# Editing a nanobody against a DUF4878 domain-containing protein

The target is a DUF4878 domain-containing protein from a Thermoleophilaceae bacterium.

Target sequence: MRRLSLIAMLLCAALAGCGSTPEDEAEQTVRDWIKAFNARDPKICTELYSEKFIKTTLRSSGKRGQRRCLRQLERFGPKGSTEITLRTIDKTVKTGDIISVSSQIETNGTQGRLTFNLTESDGKWRIDAVG

Starting nanobody, numbered sequentially along the chain: QVQLVESGGSLVQPGGSLRLSCAASGRTYNIKVRGWFRQAPGKEREFVAAINWALSITNYADSAKGRFTLSRDNTKNTVYLQMNSLKPDDTAVYYCAADLGLSPDFEADEYAYWGQGTQVTVSS

Here is the predicted structure of the unmutated complex.
């Protein structure tokens, strides 16, 4: 009886799929980026940015690249000084292996726009470029 | 892959005004940060002002605050530095810089692309 429950649990998990599309995952990474930015959380550098972002945008790699990423985050001041609010995600488009997420934001009450390009690396959708 | 061209440098009297332009061309769609630096004879290059227009954030050096204003032409890849109340100490070659990151940084080594500079001379 308990082995039938285990098989049902495994089958349910596989069938459930949990409704997570690549687009949903990419949008979640963008929401996580905003949260991490506002918190000055190092995971923006270690988890949310791709290795390509570090190499191409920050022109660095490895431990040096991570230190440079953290230094640039700190340049926005302490937690609470520069804050980004996500107003809406206008559009999420998957083209081949790239997902582009276009968002409207506010920075300390002033309207702006960020577009994120994401690719999958190490099993997660990570940010390659922010523009 | 990104080219920056400064213009507008001139000779001006103390108290005068000048507007510098920095036009960008090439692969510019990822460029959100544009900065201005200056270098006087015998001195190191120093930060003047920088802008991230995607986040609507500006940084000004103390020497520029209240006198200099950054602006941008949204339809062009051009950033302007309006300089008012100019002093002899503002005499320098002014350089435009650009970077792919998001920080409108005061450190010159954070910037990937540089223009050739435009001379500003403030003299009686």
């Amino acid at each position: 009886m308990r082995r039938l429950s285990l098989i049902a649990m495994l089958l349910c998990a596989a069938l459930a799929g949990c409704g997570s599309t690549p687009e949903d995952e990419a949008e979640q990474t963008v929401r996580d980026w905003i949260k991490a930015f506002n918190a000055r959380d190092p995971k923006i550098c270690t988890e949310l940015y791709s290795e390509k972002f570090i190499k191409t945008t920050l022109r660095s790699s490895g431990k040096r690249g991570q230190r440079r990423c953290l230094r640039q985050l700190e340049r926005f001041g302490p937690k609470g000084s520069t804050e980004i609010t996500l107003r809406t995600i206008d559009k999420t488009v998957k083209t081949g292996d790239i997902i582009s997420v276009s968002s409207q934001i506010e920075t300390n009450g002033t309207q702006g726009r960020l577009t994120f390009n994401l690719t999958e690396s190490d099993g997660k959708w990570r940010i390659d470029a922010v523009g | 892959q990104v080219q920056l061209v400064e213009s507008g440098g001139s000779l001006v009297q103390p108290g005068g005004s000048l507007r510098l332009s920095c036009a960008a061309s090439g692969r510019t769609y990822n460029i959100k940060v544009r900065g201005w630096f200056r270098q006087a004879p015998g001195k190191e290059r120093e930060f003047v002002a920088a802008i991230n227009w995607a986040l609507s954030i500006t940084n000004y050096a103390d020497s520029a605050k209240g006198r200099f204003t950054l602006s941008r032409d949204n339809t062009k890849n051009t950033v302007y530095l309006q300089m008012n109340s100019l002093k002899p100490d503002d005499t320098a070659v002014y350089y435009c810089a650009a970077d792919l990151g998001l920080s409108p940084d005061f450190e010159a080594d954070e910037y990937a692309y540089w223009g050739q500079g435009t001379q500003v001379t403030v003299s009686s």

All structures and binding outcomes here were predicted by computation, and none was measured.

## Aspartate in place of Leu55

The first mutant put aspartate in place of the nanobody's Leu55, in CDR2, and was predicted to impair binding severely. The leucine had rested against target Phe76, Ile84 and Leu114, with its backbone hydrogen-bonded to Thr107. The mutant could not be placed reliably on the target, probably because burying a charge among such greasy side chains is costly. The starting nanobody remained the working design.

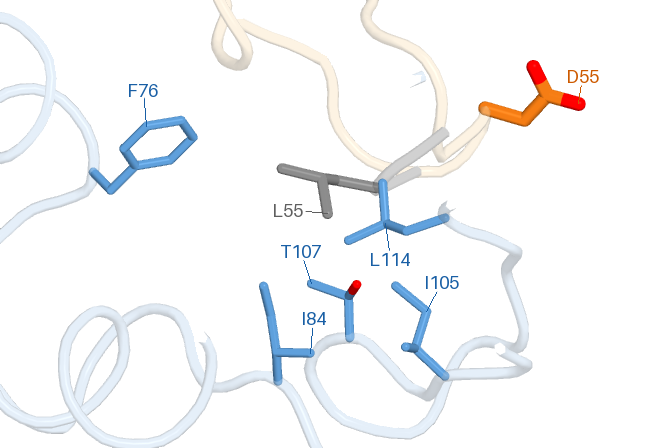
Aspartate in place of Leu55, laid onto the earlier design's pose near target Phe76, Ile84 and Leu114, with the old side chain gray, the new one orange and target residues blue. Throughout, dashed lines are the polar contacts of just the one model drawn; some don't hold up in repeat predictions, and the text doesn't count them.

## Tyrosine in place of Glu110

Tyrosine in place of Glu110, in CDR3, was predicted to be neutral and was not kept. The glutamate had formed salt bridges with target Arg68 and Arg71 and hydrogen bonds to Gln72 and, through its backbone, Arg59. Tyrosine instead lay against Arg68 and Gln72. The nanobody's Glu107 took up salt bridges with Arg71 and Arg75, and its Asp109 backbone bonded to Arg59, so neighbors may have covered the loss.

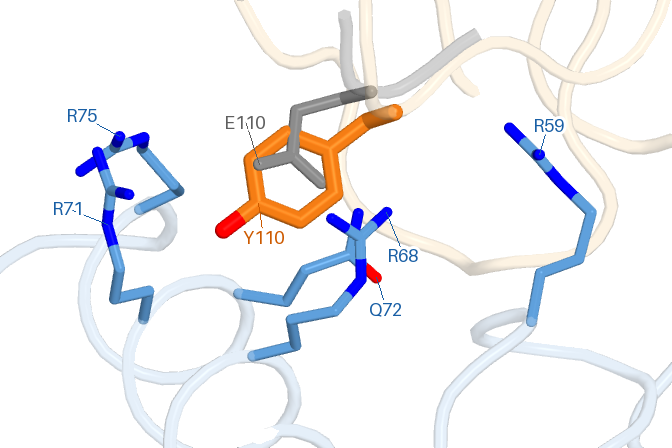
Tyrosine in place of Glu110, with target Arg59, Arg68, Arg71, Gln72 and Arg75.

## Proline in place of Ser103

With proline in place of Ser103, also in CDR3, the computed effect was unfavorable. Serine had sat against target Phe76, whereas proline only grazed that ring and Gln72. Although the nanobody's Glu107 gained a hold on Arg75, its Leu100 came away from target Thr57, Leu102 from Trp33, and Asp105 no longer nestled against Arg75. Proline restricts the backbone and may have bent the loop out of register. The edit was dropped.

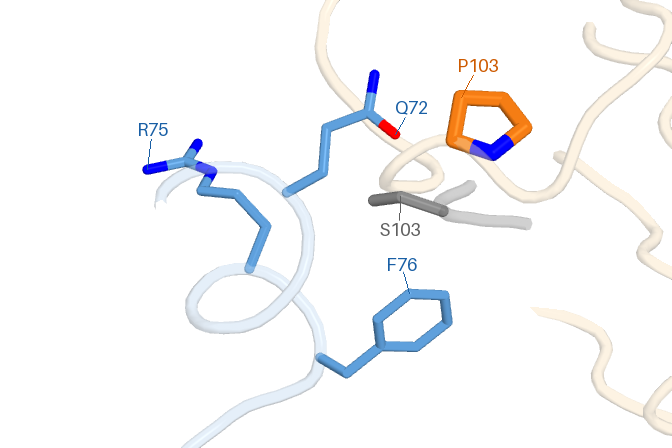
Proline in place of Ser103, beside target Gln72, Arg75 and Phe76.

## Valine in place of Leu102

Valine in place of CDR3's Leu102 was predicted to be strongly deleterious and was discarded. Leucine had reached target Trp33, Phe76 and Val130, while valine met only Phe76 and Val130. A new contact between the nanobody's Ile57 and target Thr82 did not compensate. Both side chains are hydrophobic, so the likely problem was shape: valine is shorter and branches closer to the backbone.

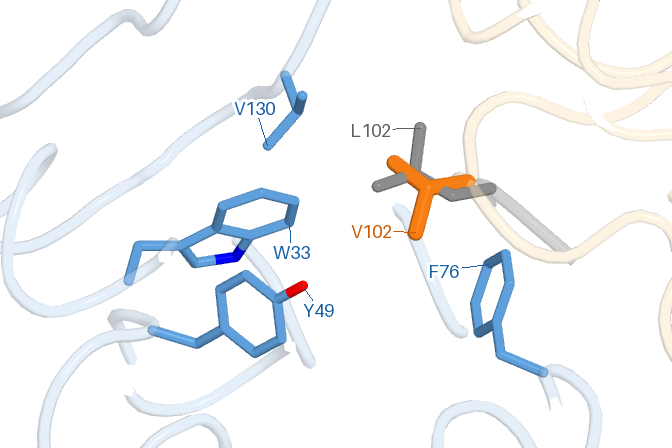
Valine in place of Leu102, among target Trp33, Tyr49, Phe76 and Val130.

## Glutamine in place of Leu55

The next mutant carried glutamine in place of the nanobody's Leu55 and was computed to be highly unfavorable. As with aspartate, no dependable bound arrangement emerged, and leucine stayed. Glutamine is uncharged, so charge alone could not account for both results. The patch formed by target Phe76, Ile84 and Leu114 seemed to disfavor polar groups more generally.

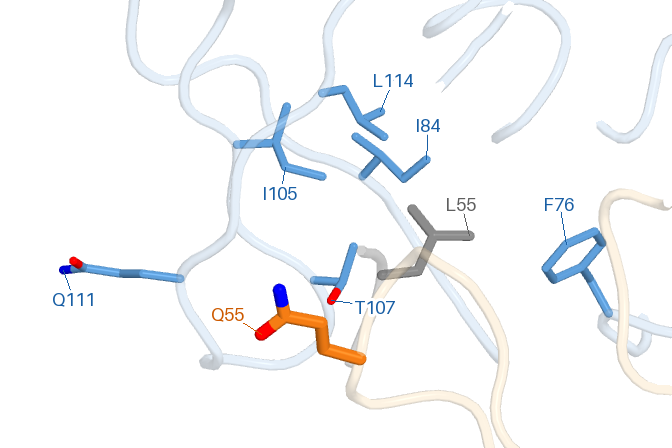
Glutamine in place of Leu55, near target Phe76, Ile84, Thr107 and Leu114.

## Tyrosine in place of Ser103

Tyrosine in place of the nanobody's Ser103 was predicted to improve binding, and this mutant became the working design. Where serine had met only target Phe76, tyrosine lay against both Phe76 and Arg75, although the neighboring Pro104 gave up its own contact with Phe76. An aromatic ring offers a broad face to both a phenylalanine and an arginine, which plausibly suited this stretch of helix.

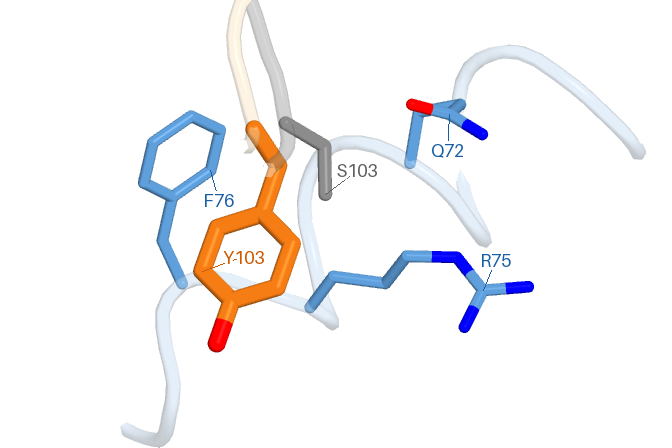
Tyrosine in place of Ser103, alongside target Gln72, Arg75 and Phe76.

## Serine in place of Leu55 and isoleucine in place of Tyr103

Serine in place of Leu55 in CDR2, together with isoleucine in place of Tyr103 in CDR3, was predicted to be very harmful. The edits removed the leucine from the target's hydrophobic patch and the ring from Arg75 and Phe76, and the resulting complex was too uncertain to interpret. Serine fitted the pattern of polar residues at position 55, but the two effects could not be separated. Neither edit was retained.

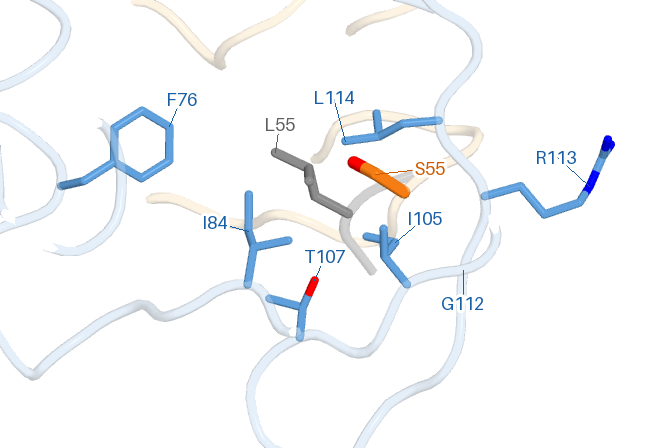
Serine in place of Leu55, with target Phe76, Ile84, Thr107 and Leu114.

## Threonine in place of Leu100

Predicted binding was essentially unchanged by threonine in place of Leu100, in CDR3, and the working design kept its leucine. Threonine preserved the contact with target Thr57 and added hydrogen bonds to the backbone of target Thr56 and Thr57. The nanobody's Gly101 and Tyr103 also gained hydrogen bonds, but its Leu55 slipped off Ile84 and its Leu102 off Trp33 and Phe76. Polar gains may have offset hydrophobic losses.

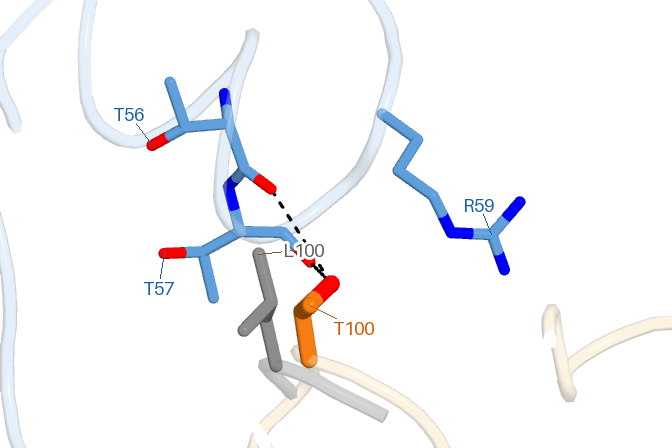
Threonine in place of Leu100, near target Thr56, Thr57 and Arg59.

## Valine in place of Ile57 and serine in place of Asp105

This mutant combined valine in place of Ile57 in CDR2 with serine in place of Asp105 in CDR3. The pair was predicted to be beneficial, and both edits entered the working design. Valine kept isoleucine's contact with target Phe76 but not with Thr107, and serine replaced a salt bridge to Arg75 with a hydrogen bond.

Elsewhere, the nanobody's Tyr111 backbone bonded to target Arg59, while its Asp99 lost a salt bridge there and its Leu55 parted from Thr107 and Leu114. These contacts did not explain the gain, and neither edit could be credited alone.

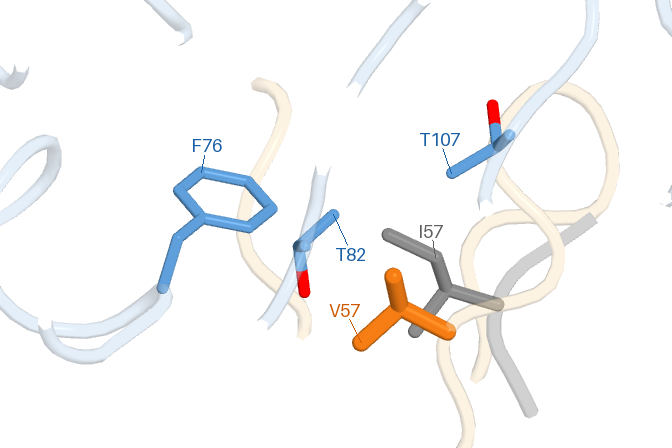
Valine in place of Ile57, with target Phe76, Thr82 and Thr107.

## Valine in place of Leu102, on the updated design

Valine in place of the nanobody's Leu102 was predicted to impair binding in this background too, though less severely than before. It again met target Phe76 and Val130 but fell short of Trp33. The nanobody's Ala54 and Tyr103 gained contacts with Leu114 and Gln72, respectively, while its Lys32 lost a hydrogen bond to Gly131 and its Ala112 left Arg59. The repeat supported a need for leucine's reach, and leucine was retained.

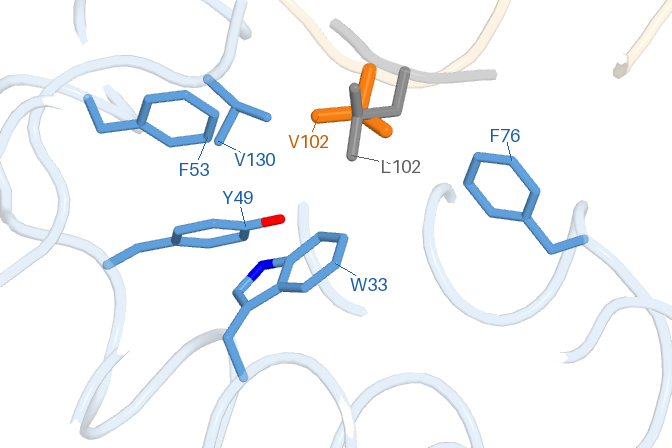
Valine in place of Leu102, surrounded by target Trp33, Tyr49, Phe53, Phe76 and Val130.

## Histidine in place of Ser56

Histidine in place of Ser56, in CDR2, was predicted to be harmless but no help, and was not adopted. Like serine, it leaned on target Thr110, and it added a hydrogen bond to the backbone of Gln111. Such a bond may bring little when it merely replaces one to water.

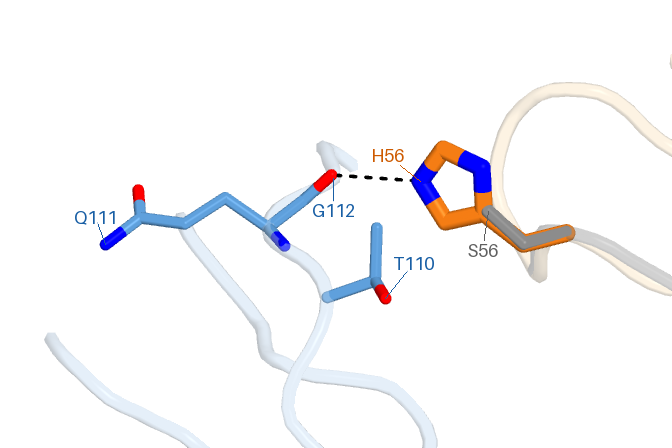
Histidine in place of Ser56, next to target Thr110, Gln111 and Gly112.

## Arginine in place of Tyr29

In CDR1, arginine in place of Tyr29 was computed to be neutral. Both side chains only brushed target Gly131, although the nanobody's adjacent Asn30 settled against that glycine in the mutant. Position 29 apparently engaged too little of the target for this swap to matter, and tyrosine stayed.

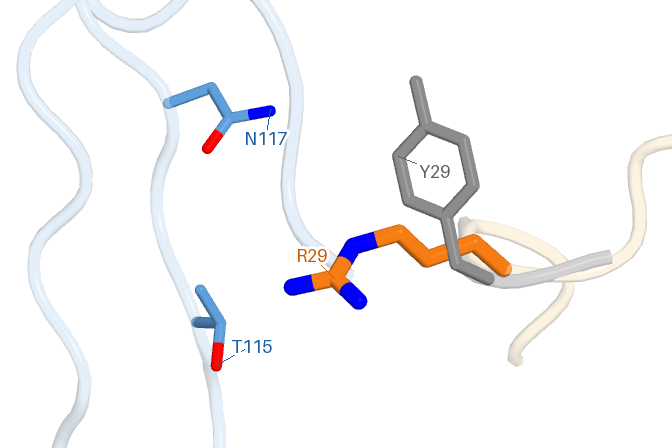
Arginine in place of Tyr29, shown with target Thr115 and Asn117.

## Glutamine in place of Leu100

Glutamine in place of the nanobody's Leu100 made no appreciable difference to predicted binding and was set aside. It rested on target Thr57 as leucine had. The nanobody's Ala54 reached target Leu114 and its Asp99 regained the salt bridge with Arg59, while its Asp109 and Tyr111 lost backbone bonds to that arginine. Taken with threonine, this suggested that position 100 tolerated polar side chains, unlike position 55.

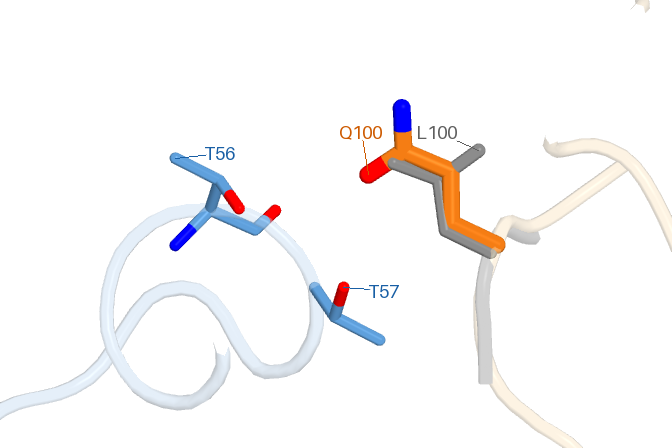
Glutamine in place of Leu100, beside target Thr56 and Thr57.

## Alanine in place of Leu102

A mutant with alanine in place of the nanobody's Leu102 was predicted to be deleterious and was not taken forward. Alanine still touched target Phe76 and made a backbone hydrogen bond to Gln72, but lost both Trp33 and Val130. The nanobody's Lys32 also shifted from target Gly131 to the backbone of Val130. As with valine, the smaller side chain probably left a hydrophobic space underfilled.

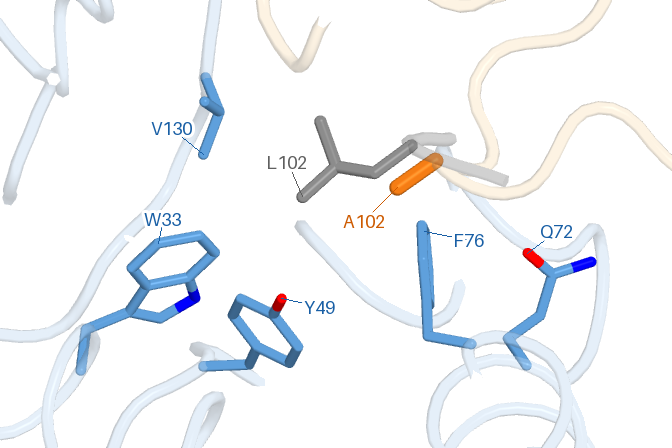
Alanine in place of Leu102, with target Trp33, Gln72, Phe76 and Val130.

## Phenylalanine in place of Asn30

Phenylalanine in place of Asn30, in CDR1, was computed to be favorable and joined the working design. Asparagine had only skimmed target Ala129, Val130 and Gly131. The ring lay firmly across them and extended to Thr115 and Asn117, while the nanobody's Tyr29 now touched and hydrogen-bonded to Thr115. Covering this strand surface seemingly outweighed the loss of hydrogen bonds from the nanobody's Lys32 to Gly131 and from its Tyr111 to Arg59.

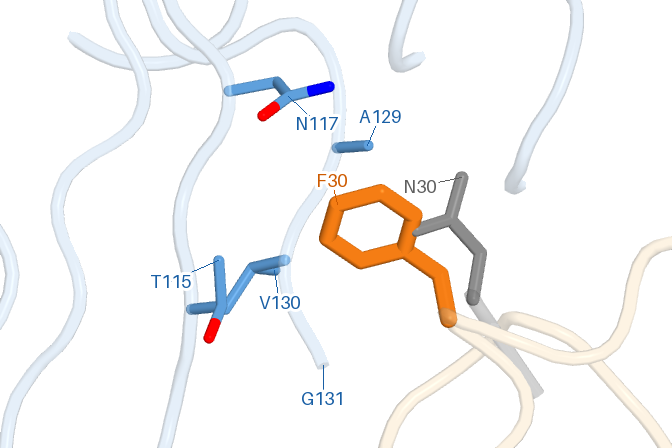
Phenylalanine in place of Asn30, with target Thr115, Asn117, Ala129, Val130 and Gly131.

## Phenylalanine in place of Leu55 and tyrosine in place of Asp109

Phenylalanine in place of Leu55 in CDR2 and tyrosine in place of Asp109 in CDR3 were together predicted to be harmful, and both were dropped. Phenylalanine kept leucine's partners and added target Phe37, Ile105 and Thr107, but the nanobody's Val57 lost Phe76. Tyrosine, like the aspartate, hardly touched Arg59, and it only grazed Arg75. The larger ring may have crowded its site, or removing a negative charge near arginines may have cost something. The paired edits left the cause open.

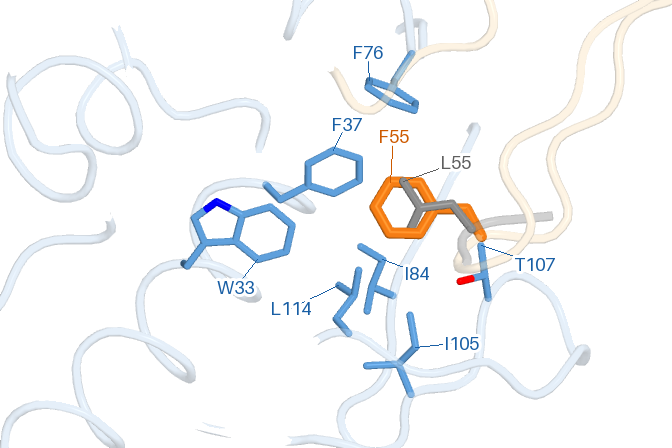
Phenylalanine in place of Leu55, among target Phe37, Phe76, Ile84, Ile105, Thr107 and Leu114.

## The resulting design

The best design carried phenylalanine in place of Asn30, valine in place of Ile57, tyrosine in place of Ser103 and serine in place of Asp105. It was predicted to bind far better than the starting nanobody, and its interface was modelled with confidence.

Final sequence: QVQLVESGGSLVQPGGSLRLSCAASGRTYFIKVRGWFRQAPGKEREFVAAINWALSVTNYADSAKGRFTLSRDNTKNTVYLQMNSLKPDDTAVYYCAADLGLYPSFEADEYAYWGQGTQVTVSS

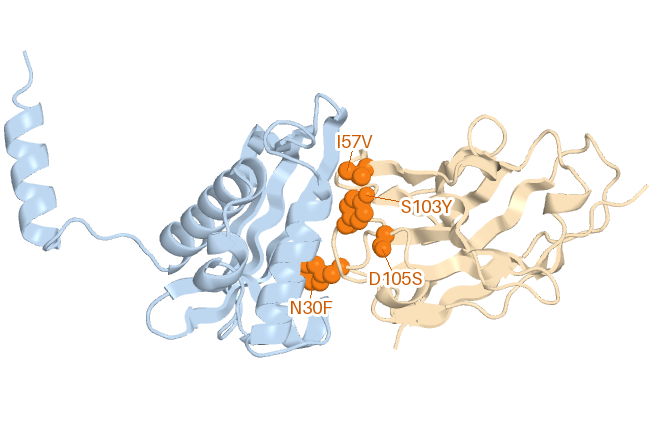
The whole final complex, with the target pale blue, the nanobody pale orange and the side chains that differ from the start as orange spheres.

## What this target wants from a binder

The predictions favored a hydrophobic core around target Phe76. The nanobody's Leu55 covered Phe76, Ile84 and Leu114, its Leu102 spanned Trp33, Phe76 and Val130, and its Val57 also met Phe76. Aromatic rings were favored on either side, with Tyr103 against the helix at target Arg75 and Phe76, and Phe30 across the strands at Thr115, Asn117 and Ala129 to Gly131.

The polar contacts looked more adaptable. The nanobody's Asp99 and Glu110 ended up paired with target Arg59 and Arg75, respectively, yet designs gave up individual salt bridges without a predicted penalty. Nanobody positions 29, 56, 100 and 110 accepted the replacements tried, without gain.

The predictions argued against polar or charged side chains at nanobody position 55, shorter ones at 102 and proline at 103. Extra hydrogen bonds or bulk were no guarantee of a gain. What they favored most clearly was keeping both core leucines and placing aromatic rings where small residues had left target surface uncovered.